Side-chain edits in a minibinder against a Hoyosellaceae tyrosine-protein phosphatase

Target phosphatase sequence: MPTVKSTIPNLRDLGGVPTAKGQVTQHARIYRSAQLGSTNSDALSELGVRTVIDLRSGPERVSQPSALPDGVTSVTADVLAARPDGVAARFAQALSDPDYATRILADGSAEQEILKTYRFFVLDAAARAAYRSLFRTIADPANHPVLFHCTAGKDRTGWAATMLLWLAGADADVLEHEYLGVNPAVDELFAPIYAAAVERGIQRELLYPVLRVQGSYLAEARGTVEREFGTIQNYLSKGIGLDDAVIADARSAIVAL

Starting binder sequence, 63 residues: DDDDDEILEEARKEFQKYENSDDEEEYVENFRKFIDYLIEAILKVKNTKIFLFLIFMLAFFII

Modelled complex:
């Protein structure tokens, strides 16, 4: 998915992705992005977006309210509603151990927290309910075009996009390519943070585990689906809890019959 | 740096207010304040190790 030129940050069209039997996904039906600000309303109208699915938590939504054009439907599907945070213990440890922060970024601990979160996307009941709302919304053609997003548009959004493309028949290499394709846009989104890090003598690569997406994160979520449910079809029906008709309609939204 | 240690301790206190919120409206407002302070702290802090920790915390919340 190439980035669509727009004021909307990290905007991508899910169209043009190769799927099974030489088919490609439809353009101008399903979009993804980072969170929407007050200046993005005109760009949404130009795309003709009818429905926005917000995957963010309540606090994230209050911190950055979306300014949607009149007539655009908003669907809230909070993926992280039930995530335990453990943050107090990390602050306490950082205060008592001045090298703690450097260790967790350098020793793979930050990556392990991200892997846990990707398993959470797949297994948690509230996360599954949020993705159920996303699939049901996309399955109804009256809602198209749809745009879905989280805060940065990389993790919660990246998993949603992966499941849609997987259902559409994209193979593993295509799924990984499209998932990693967000990284140039999030590099741009986080450019001020990278500049501040460079000014402090910090190599950009130290921040990649938390500011980019990595193939290992996608592999963890996909692997969890395969281990626990076998196939994406079984995961959507038994894990996410979608009727076969809804699954078929969601597939038809992505790839025309 | 003493200034940097104060920045980290104040971020912890703002998080604690969020963690200790009693109802949903208070919870949401205190999270907003914590995130605003976290971003401000990232801009102020001089110590590289504290800078990295604050970035990790921000990234964890917006995943």
């Amino acid at each position: 998915m190439p980035t669509v030129k727009s004021t909307i940050p990290n905007l991508r069209d899910l169209g043009g992705v190769p799927t099974a039997k030489g088919q490609v996904t439809q353009h101008a039906r399903i979009y993804r992005s980072a969170q929407l600000g007050s200046t993005n309303s005109d760009a949404l109208s130009e795309l003709g977006v009818r429905t926005v699915i917000d995957l963010r938590s309540g606090p994230e939504r209050v911190s950055q309210p979306s300014a949607l054009p009149d007539g655009v439907t908003s669907v809230t599907a909070d993926v992280l509603a039930a995530r335990p945070d453990g943050v107090a213990a990390r602050f306490a440890q950082a205060l008592s151990d001045p090298d703690y922060a450097t260790r967790i970024l350098a020793d793979g601990s930050a990556e392990q927290e991200i892997l846990k979160t990707y398993r959470f996307f797949v297994l948690d009941a509230a996360a599954r309910a949020a993705y159920r709302s996303l699939f049901r919304t996309i399955a109804d053609p009256a809602n198209h075009p749809v745009l879905f997003h989280c805060t940065a548009g990389k993790d919660r959004t990246g998993w949603a996009a992966t499941m849609l493309l997987w259902l559409a028949g994209a193979d593993a290499d295509v799924l990984e390519h499209e998932y990693l394709g967000v990284n140039p846009a999030v590099d741009e989104l986080f450019a001020p943070i990278y500049a501040a890090a460079v000014e402090r003598g910090i190599q950009r690569e130290l921040l990649y585990p938390v500011l980019r997406v990595q193939g290992s994160y996608l592999a963890e979520a996909r692997g969890t689906v395969e281990r626990e449910f076998g196939t994406i079809q079984n995961y959507l029906s038994k894990g996410i809890g979608l009727d076969d008709a809804v699954i078929a309609d969601a597939r038809s939204a992505i790839v025309a019959l | 740096d003493d200034d940097d240690d104060e920045i980290l301790e104040e971020a912890r206190k703002e998080f604690q207010k969020y963690e200790n919120s009693d109802d949903e409206e208070e919870y949401v407002e205190n999270f907003r304040k914590f995130i605003d302070y976290l971003i401000e702290a990232i801009l102020k802090v001089k110590n590289t190790k504290i800078f990295l920790f604050l970035i990790f915390m921000l990234a964890f919340f917006i995943i």

The binder has three helices. The first lies against target Phe91 and Leu95, and the second reaches target Pro59 and Val62. The third runs along a largely hydrophobic surface that includes target Ile104, Leu105, Ile202 and Val210, and the chain ends beside target Asp155 and Arg156. All structures and binding outcomes here are computational predictions, not measurements. Each candidate is made from, and compared with, the best design so far, called the parent sequence.

1. The edit is isoleucine 63 to tryptophan. This terminal binder residue packs against target Ile114, Thr117 and Asp155, and its backbone hydrogen-bonds to target Arg156. Upon this edit, the complex is predicted to form far less readily. Trp63 keeps the hydrogen bond but loses Asp155, and binder Phe56 parts from target Ala110. The rigid indole may be too bulky for this corner. The parent sequence stays.

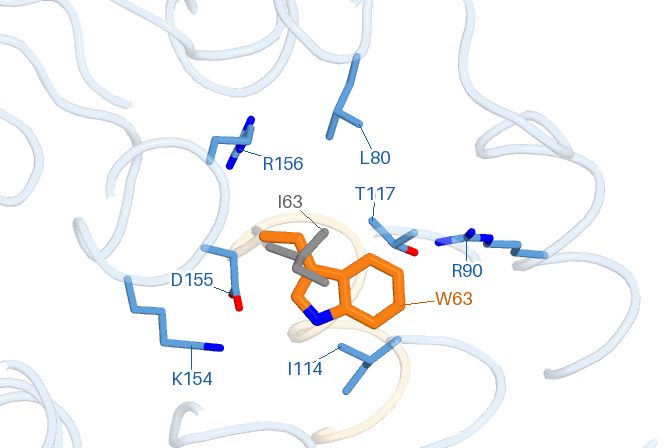
Isoleucine 63 to tryptophan near target Ile114, Thr117, Asp155 and Arg156, with the old side chain gray, the new one orange and target residues blue. The close-ups each come from a single predicted structure, whose polar contacts are dashed; the text counts only contacts that most of the models share.

2. Isoleucine 62 to asparagine replaces a binder residue that contacts target Thr151 and Phe190 and makes a backbone hydrogen bond to target Arg156. The predicted consequence is that binding worsens. Asn62 keeps only Thr151. A small polar amide is probably a poor partner for the phenylalanine ring, and the backbone anchor is lost as well. The edit is dropped.

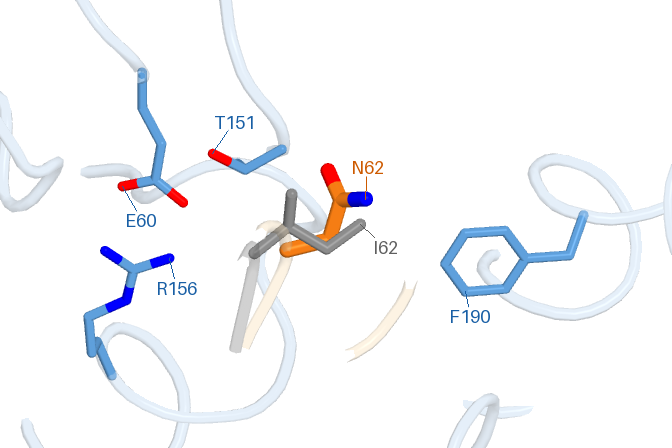
Isoleucine 62 to asparagine, with target Thr151, Arg156 and Phe190.

3. This candidate combines isoleucine 62 to leucine with isoleucine 63 to valine, changing both binder residues that bond to target Arg156. The computed result is a regression from the parent sequence. Leu62 still meets target Thr151 and Phe190 but loses its hydrogen bond. The shorter Val63 adds a backbone bond to Arg156 but no longer reaches target Ile114. Either loss could be responsible, and neither edit is kept.

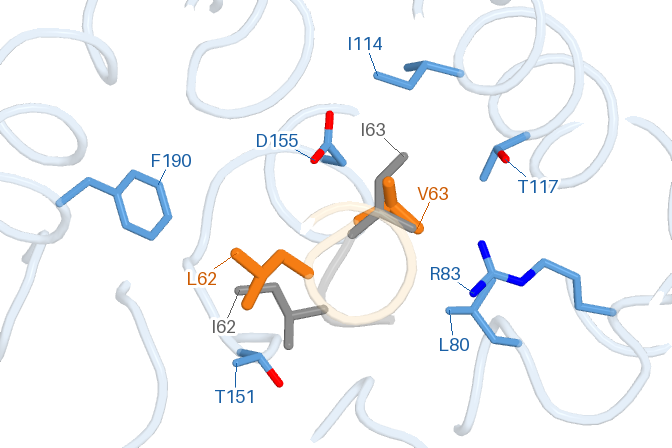
Isoleucine 62 to leucine and isoleucine 63 to valine, with target Ile114, Thr117, Thr151, Asp155 and Phe190.

4. Arginine 32 to threonine alters a residue of the binder's second helix that only grazes target Ser63. For this variant, predicted binding deteriorates. Thr32 brushes target Pro59, Val62 and Ser63, while binder Ala11 and Phe53 lose target Phe91. The local contacts do not explain the decline, though a β-branched residue may suit the helix less well. Arg32 stays.

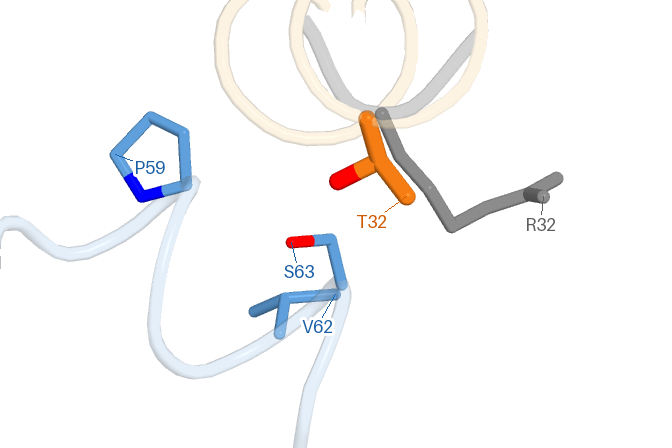
Arginine 32 to threonine, with target Pro59, Val62 and Ser63.

5. Phenylalanine 53 to alanine removes a ring from the third helix that sits among target Arg90, Phe91, Ala94, Tyr100 and Ala101. According to the prediction, this variant binds better than the parent sequence. Ala53 touches only Ala94, and the binder shifts on the target. Binder Phe15 gains target Ala92 and Leu95, and binder Arg12 hydrogen-bonds to the Leu95 backbone, although a few other contacts lapse. Despite its many neighbors, the ring may have held the binder out of a better seat. This candidate becomes the parent sequence.

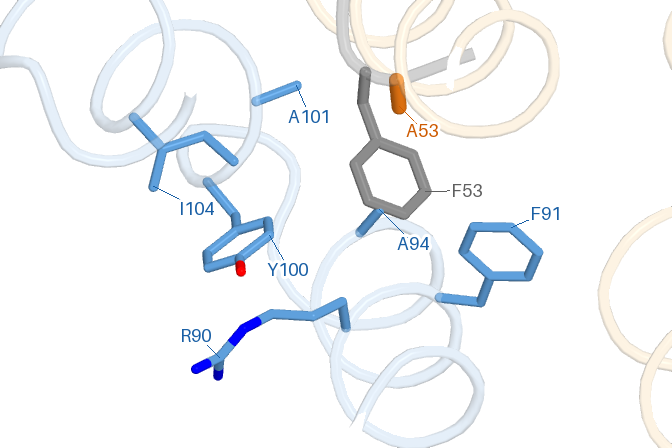
Phenylalanine 53 to alanine, with target Arg90, Phe91, Ala94, Tyr100 and Ala101.

6. The edit is arginine 12 to lysine, where the binder's arginine rests on target Leu95 and bonds to its backbone. Should the binder carry it, affinity is expected to hold about steady. Lys12 keeps the packing without the hydrogen bond, which suggests that the bond adds little. The parent sequence is unchanged.

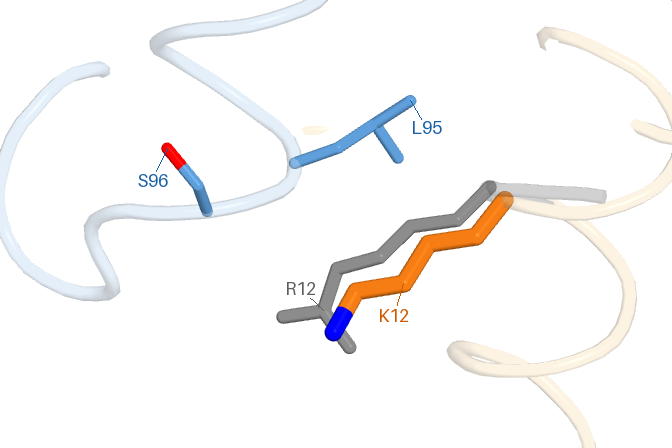
Arginine 12 to lysine, with target Leu95 and Ser96.

7. Phenylalanine 34 to tyrosine adds a hydroxyl to a binder ring that lies against target Phe91. With this edit, the modelled complex forms less readily. Tyr34 retains that contact, and binder Leu52 regains target Leu105, so the contacts give no clear cause. One possibility is that the hydroxyl is costly to bury in nonpolar surroundings. Phe34 is retained.

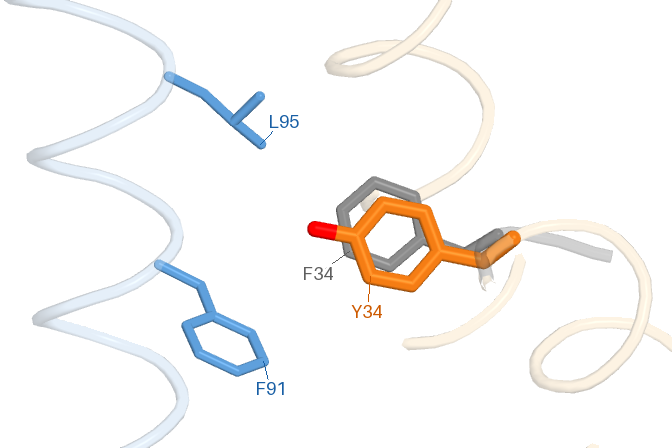
Phenylalanine 34 to tyrosine, with target Phe91 and Leu95.

8. Tyrosine 27 to glutamate replaces a binder ring that, in the current pose, leans on target Arg83. The prediction is that binding holds at about the same level. Glu27 makes no lasting contact with the target, even though its charge complements the arginine. The position therefore seems peripheral. The edit is not carried forward.

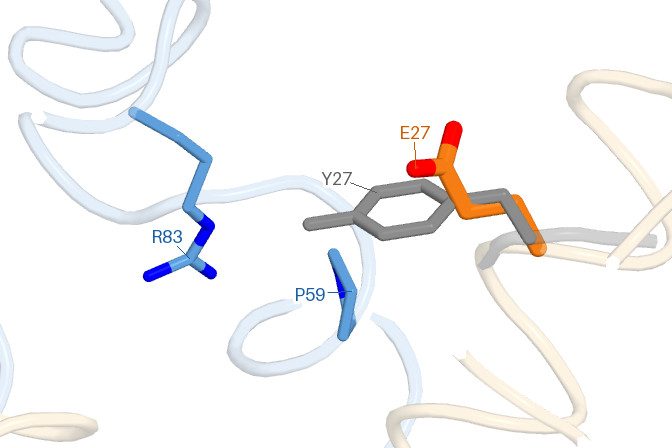
Tyrosine 27 to glutamate, with target Pro59 and Arg83.

9. Arginine 32 to glutamate reverses the charge of a binder residue that now packs against target Val62 and Ser63. The modelled outcome is a step back from the parent sequence. Glu32 keeps only Ser63, and binder Asp36 loses its hydrogen bond to that serine. Like threonine, glutamate lacks arginine's length and positive charge, either of which may help to position this helix. Arg32 again stays.

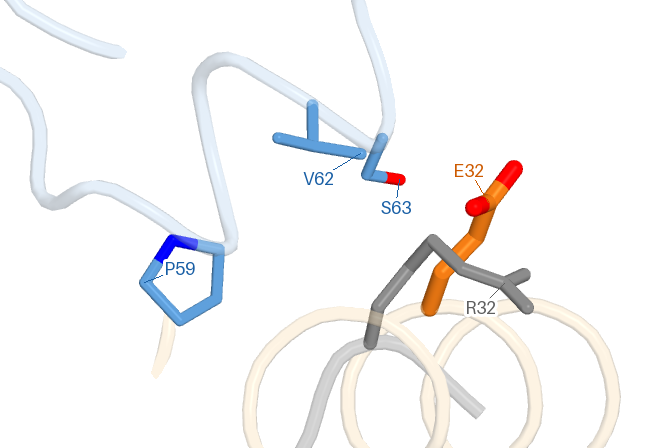
Arginine 32 to glutamate, with target Pro59, Val62 and Ser63.

10. The edit is lysine 49 to asparagine. The binder's lysine contacts target Pro98 and forms a salt bridge with target Asp99. For this variant, predicted binding persists essentially unchanged. Asn49 stays against both residues and hydrogen-bonds to target Asp99 and Thr102, apparently making up for the lost ion pair. The parent sequence stands.

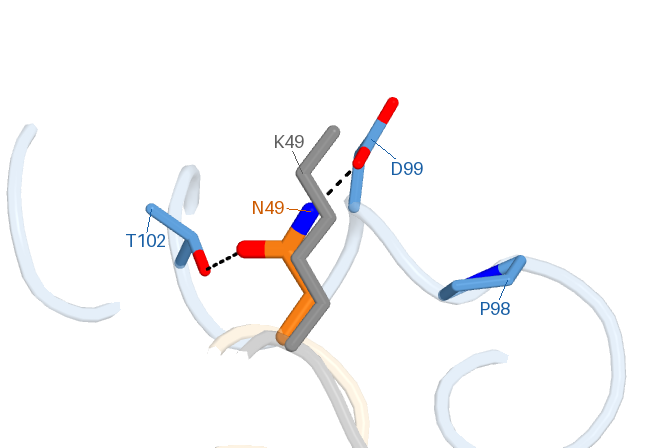
Lysine 49 to asparagine, with target Pro98, Asp99 and Thr102.

11. Isoleucine 63 to glutamine revisits the binder's terminus, beside target Ile114, Thr117, Asp155 and Arg156. According to the prediction, the variant binds much as the parent sequence does. Gln63 preserves all these contacts and adds hydrogen bonds to Thr117 and the Arg156 backbone. Set beside tryptophan, this suggests that fit matters more here than hydrophobicity. Ile63 remains.

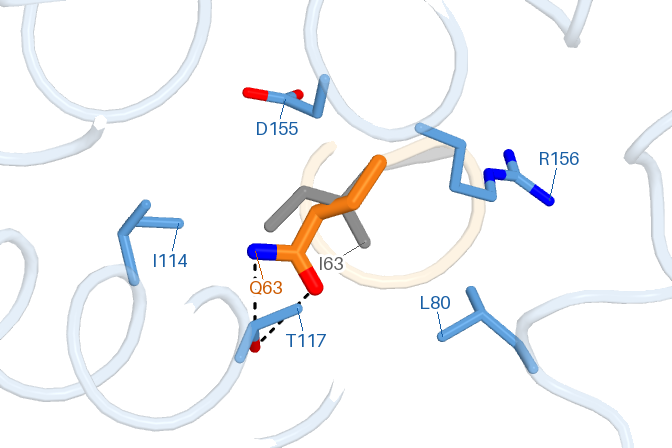
Isoleucine 63 to glutamine, with target Ile114, Thr117, Asp155 and Arg156.

12. Lysine 49 to arginine exchanges one basic binder residue for another next to target Pro98 and Asp99. With this edit, affinity is expected to stay about level. Arg49 reproduces the packing and the salt bridge. All three residues examined here offer Asp99 a hydrogen-bond donor, which may be enough. Lys49 is kept.

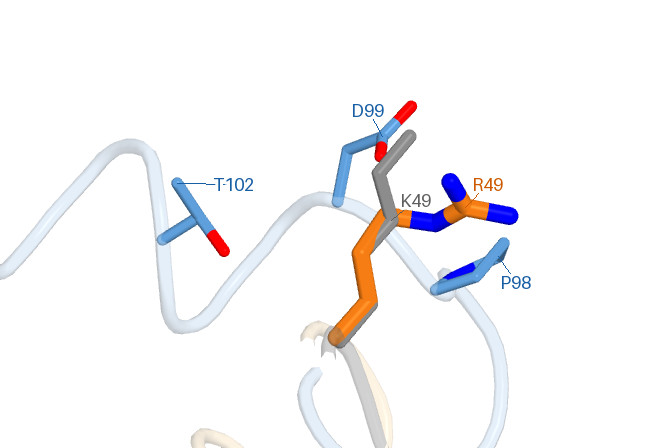
Lysine 49 to arginine, with target Pro98, Asp99 and Thr102.

13. This candidate pairs arginine 12 to lysine with phenylalanine 61 to leucine. Binder Arg12 packs on and bonds to target Leu95, while binder Phe61 makes only glancing contact with target Glu60, Phe91 and Arg156. Upon these edits, the complex is predicted to form more readily. Lys12 again keeps only its packing, and Leu61 settles against Phe91. Along the third helix, binder Leu52, Ile55 and Phe56 gain target Leu105, Leu207 and Phe91, respectively. Because the lysine alone is neutral in candidate 6, Leu61 is the likelier cause, perhaps by letting the helix sit closer, although it is not tested alone. Both edits enter the parent sequence.

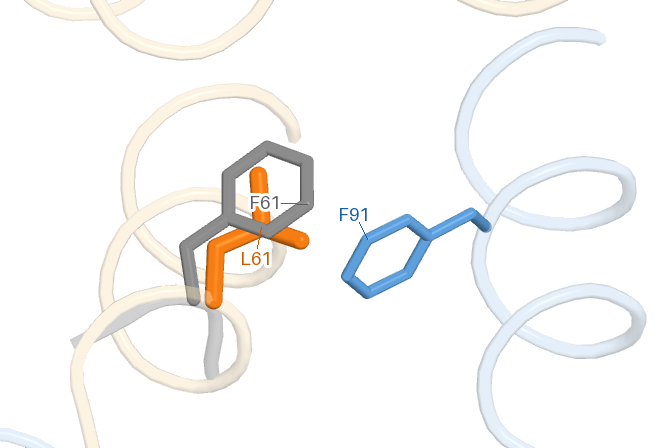
Phenylalanine 61 to leucine, with target Phe91.

14. The edits are aspartate 22 to lysine and valine 28 to serine. Binder Asp22 lies in a loop without a persistent target contact, and binder Val28 touches target Pro59. In the model, binding holds roughly steady. Lys22 also stays clear of the target, and Ser28 still meets Pro59, so neither position appears demanding. Neither edit is adopted.

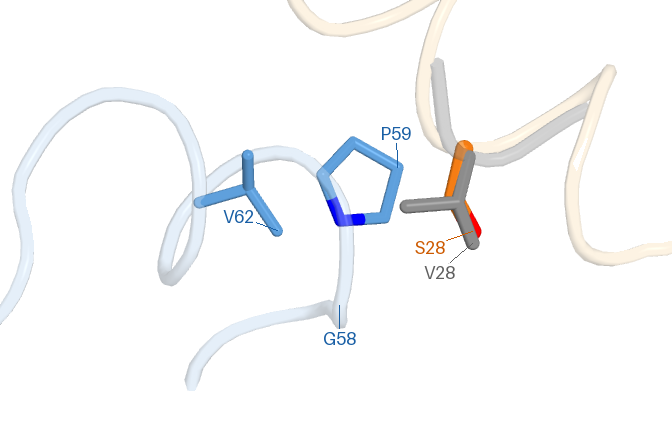
Valine 28 to serine, with target Gly58, Pro59 and Val62.

15. Arginine 32 to leucine is combined with isoleucine 55 to tyrosine. Binder Arg32 lies against target Val62 and Ser63, and binder Ile55 against target Ile193 and Leu207. The computed result is a large regression from the parent sequence. Leu32 keeps its neighbors, while Tyr55 adds target Leu105 and Leu211 and a hydrogen bond to the Leu207 backbone. However, binder Asp36 loses its bond to target Ser63, and binder Ile63 loses target Thr117. The larger ring may displace the helix, but the other replacements of Arg32 also fare worse, so the blame cannot be assigned. Both edits are dropped.

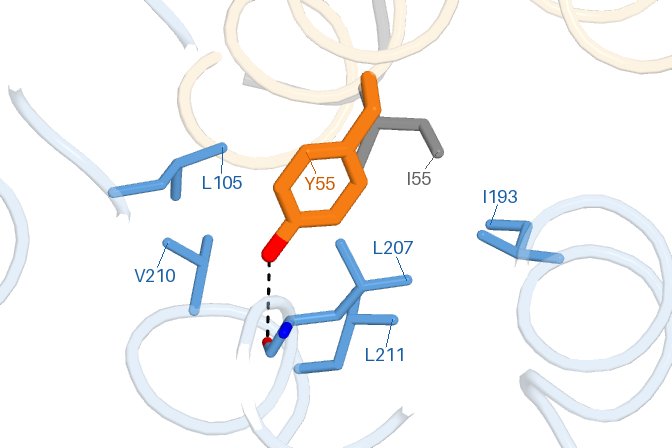
Isoleucine 55 to tyrosine, with target Leu105, Ile193, Leu207, Val210 and Leu211.

The best design is candidate 13, which carries arginine 12 to lysine, phenylalanine 53 to alanine and phenylalanine 61 to leucine. Its interface is modelled with confidence, and it is predicted to bind far better than the starting design.

Final binder sequence: DDDDDEILEEAKKEFQKYENSDDEEEYVENFRKFIDYLIEAILKVKNTKIFLALIFMLAFLII

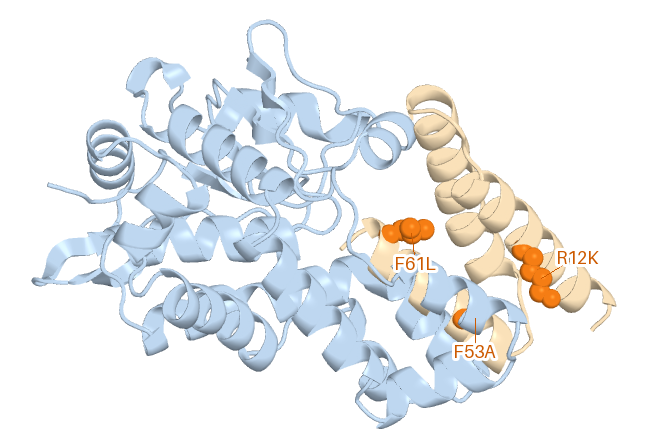
The whole final complex, with the target pale blue, the binder pale orange and the side chains that differ from the start as orange spheres.

The predictions favor a binder that covers this target's hydrophobic surface with nonpolar side chains of closely matched size. Binder Phe15, Phe34, Phe56, Met57, Phe60 and Leu61 gather around target Phe91. Binder Phe51, Leu52 and Ile55 cover the patch that includes target Ile193, Ile202 and Leu207. Within the binder, the models prefer small alanine at 53, leucine at 61 (tested alongside Lys12), phenylalanine over tyrosine at 34 and arginine at 32.

At the binder's terminus, the predictions favor isoleucine at 62 and isoleucine or glutamine at 63, with both backbones bonded to target Arg156. Binder position 49 accepts lysine, arginine or asparagine facing target Asp99, and positions 12, 22, 27 and 28 tolerate the replacements tried. The changes to avoid are tryptophan at 63, asparagine at 62, threonine or glutamate at 32, and the pairs Leu62 with Val63 and Leu32 with Tyr55. On this surface, a larger side chain with more contacts does not reliably improve predicted binding.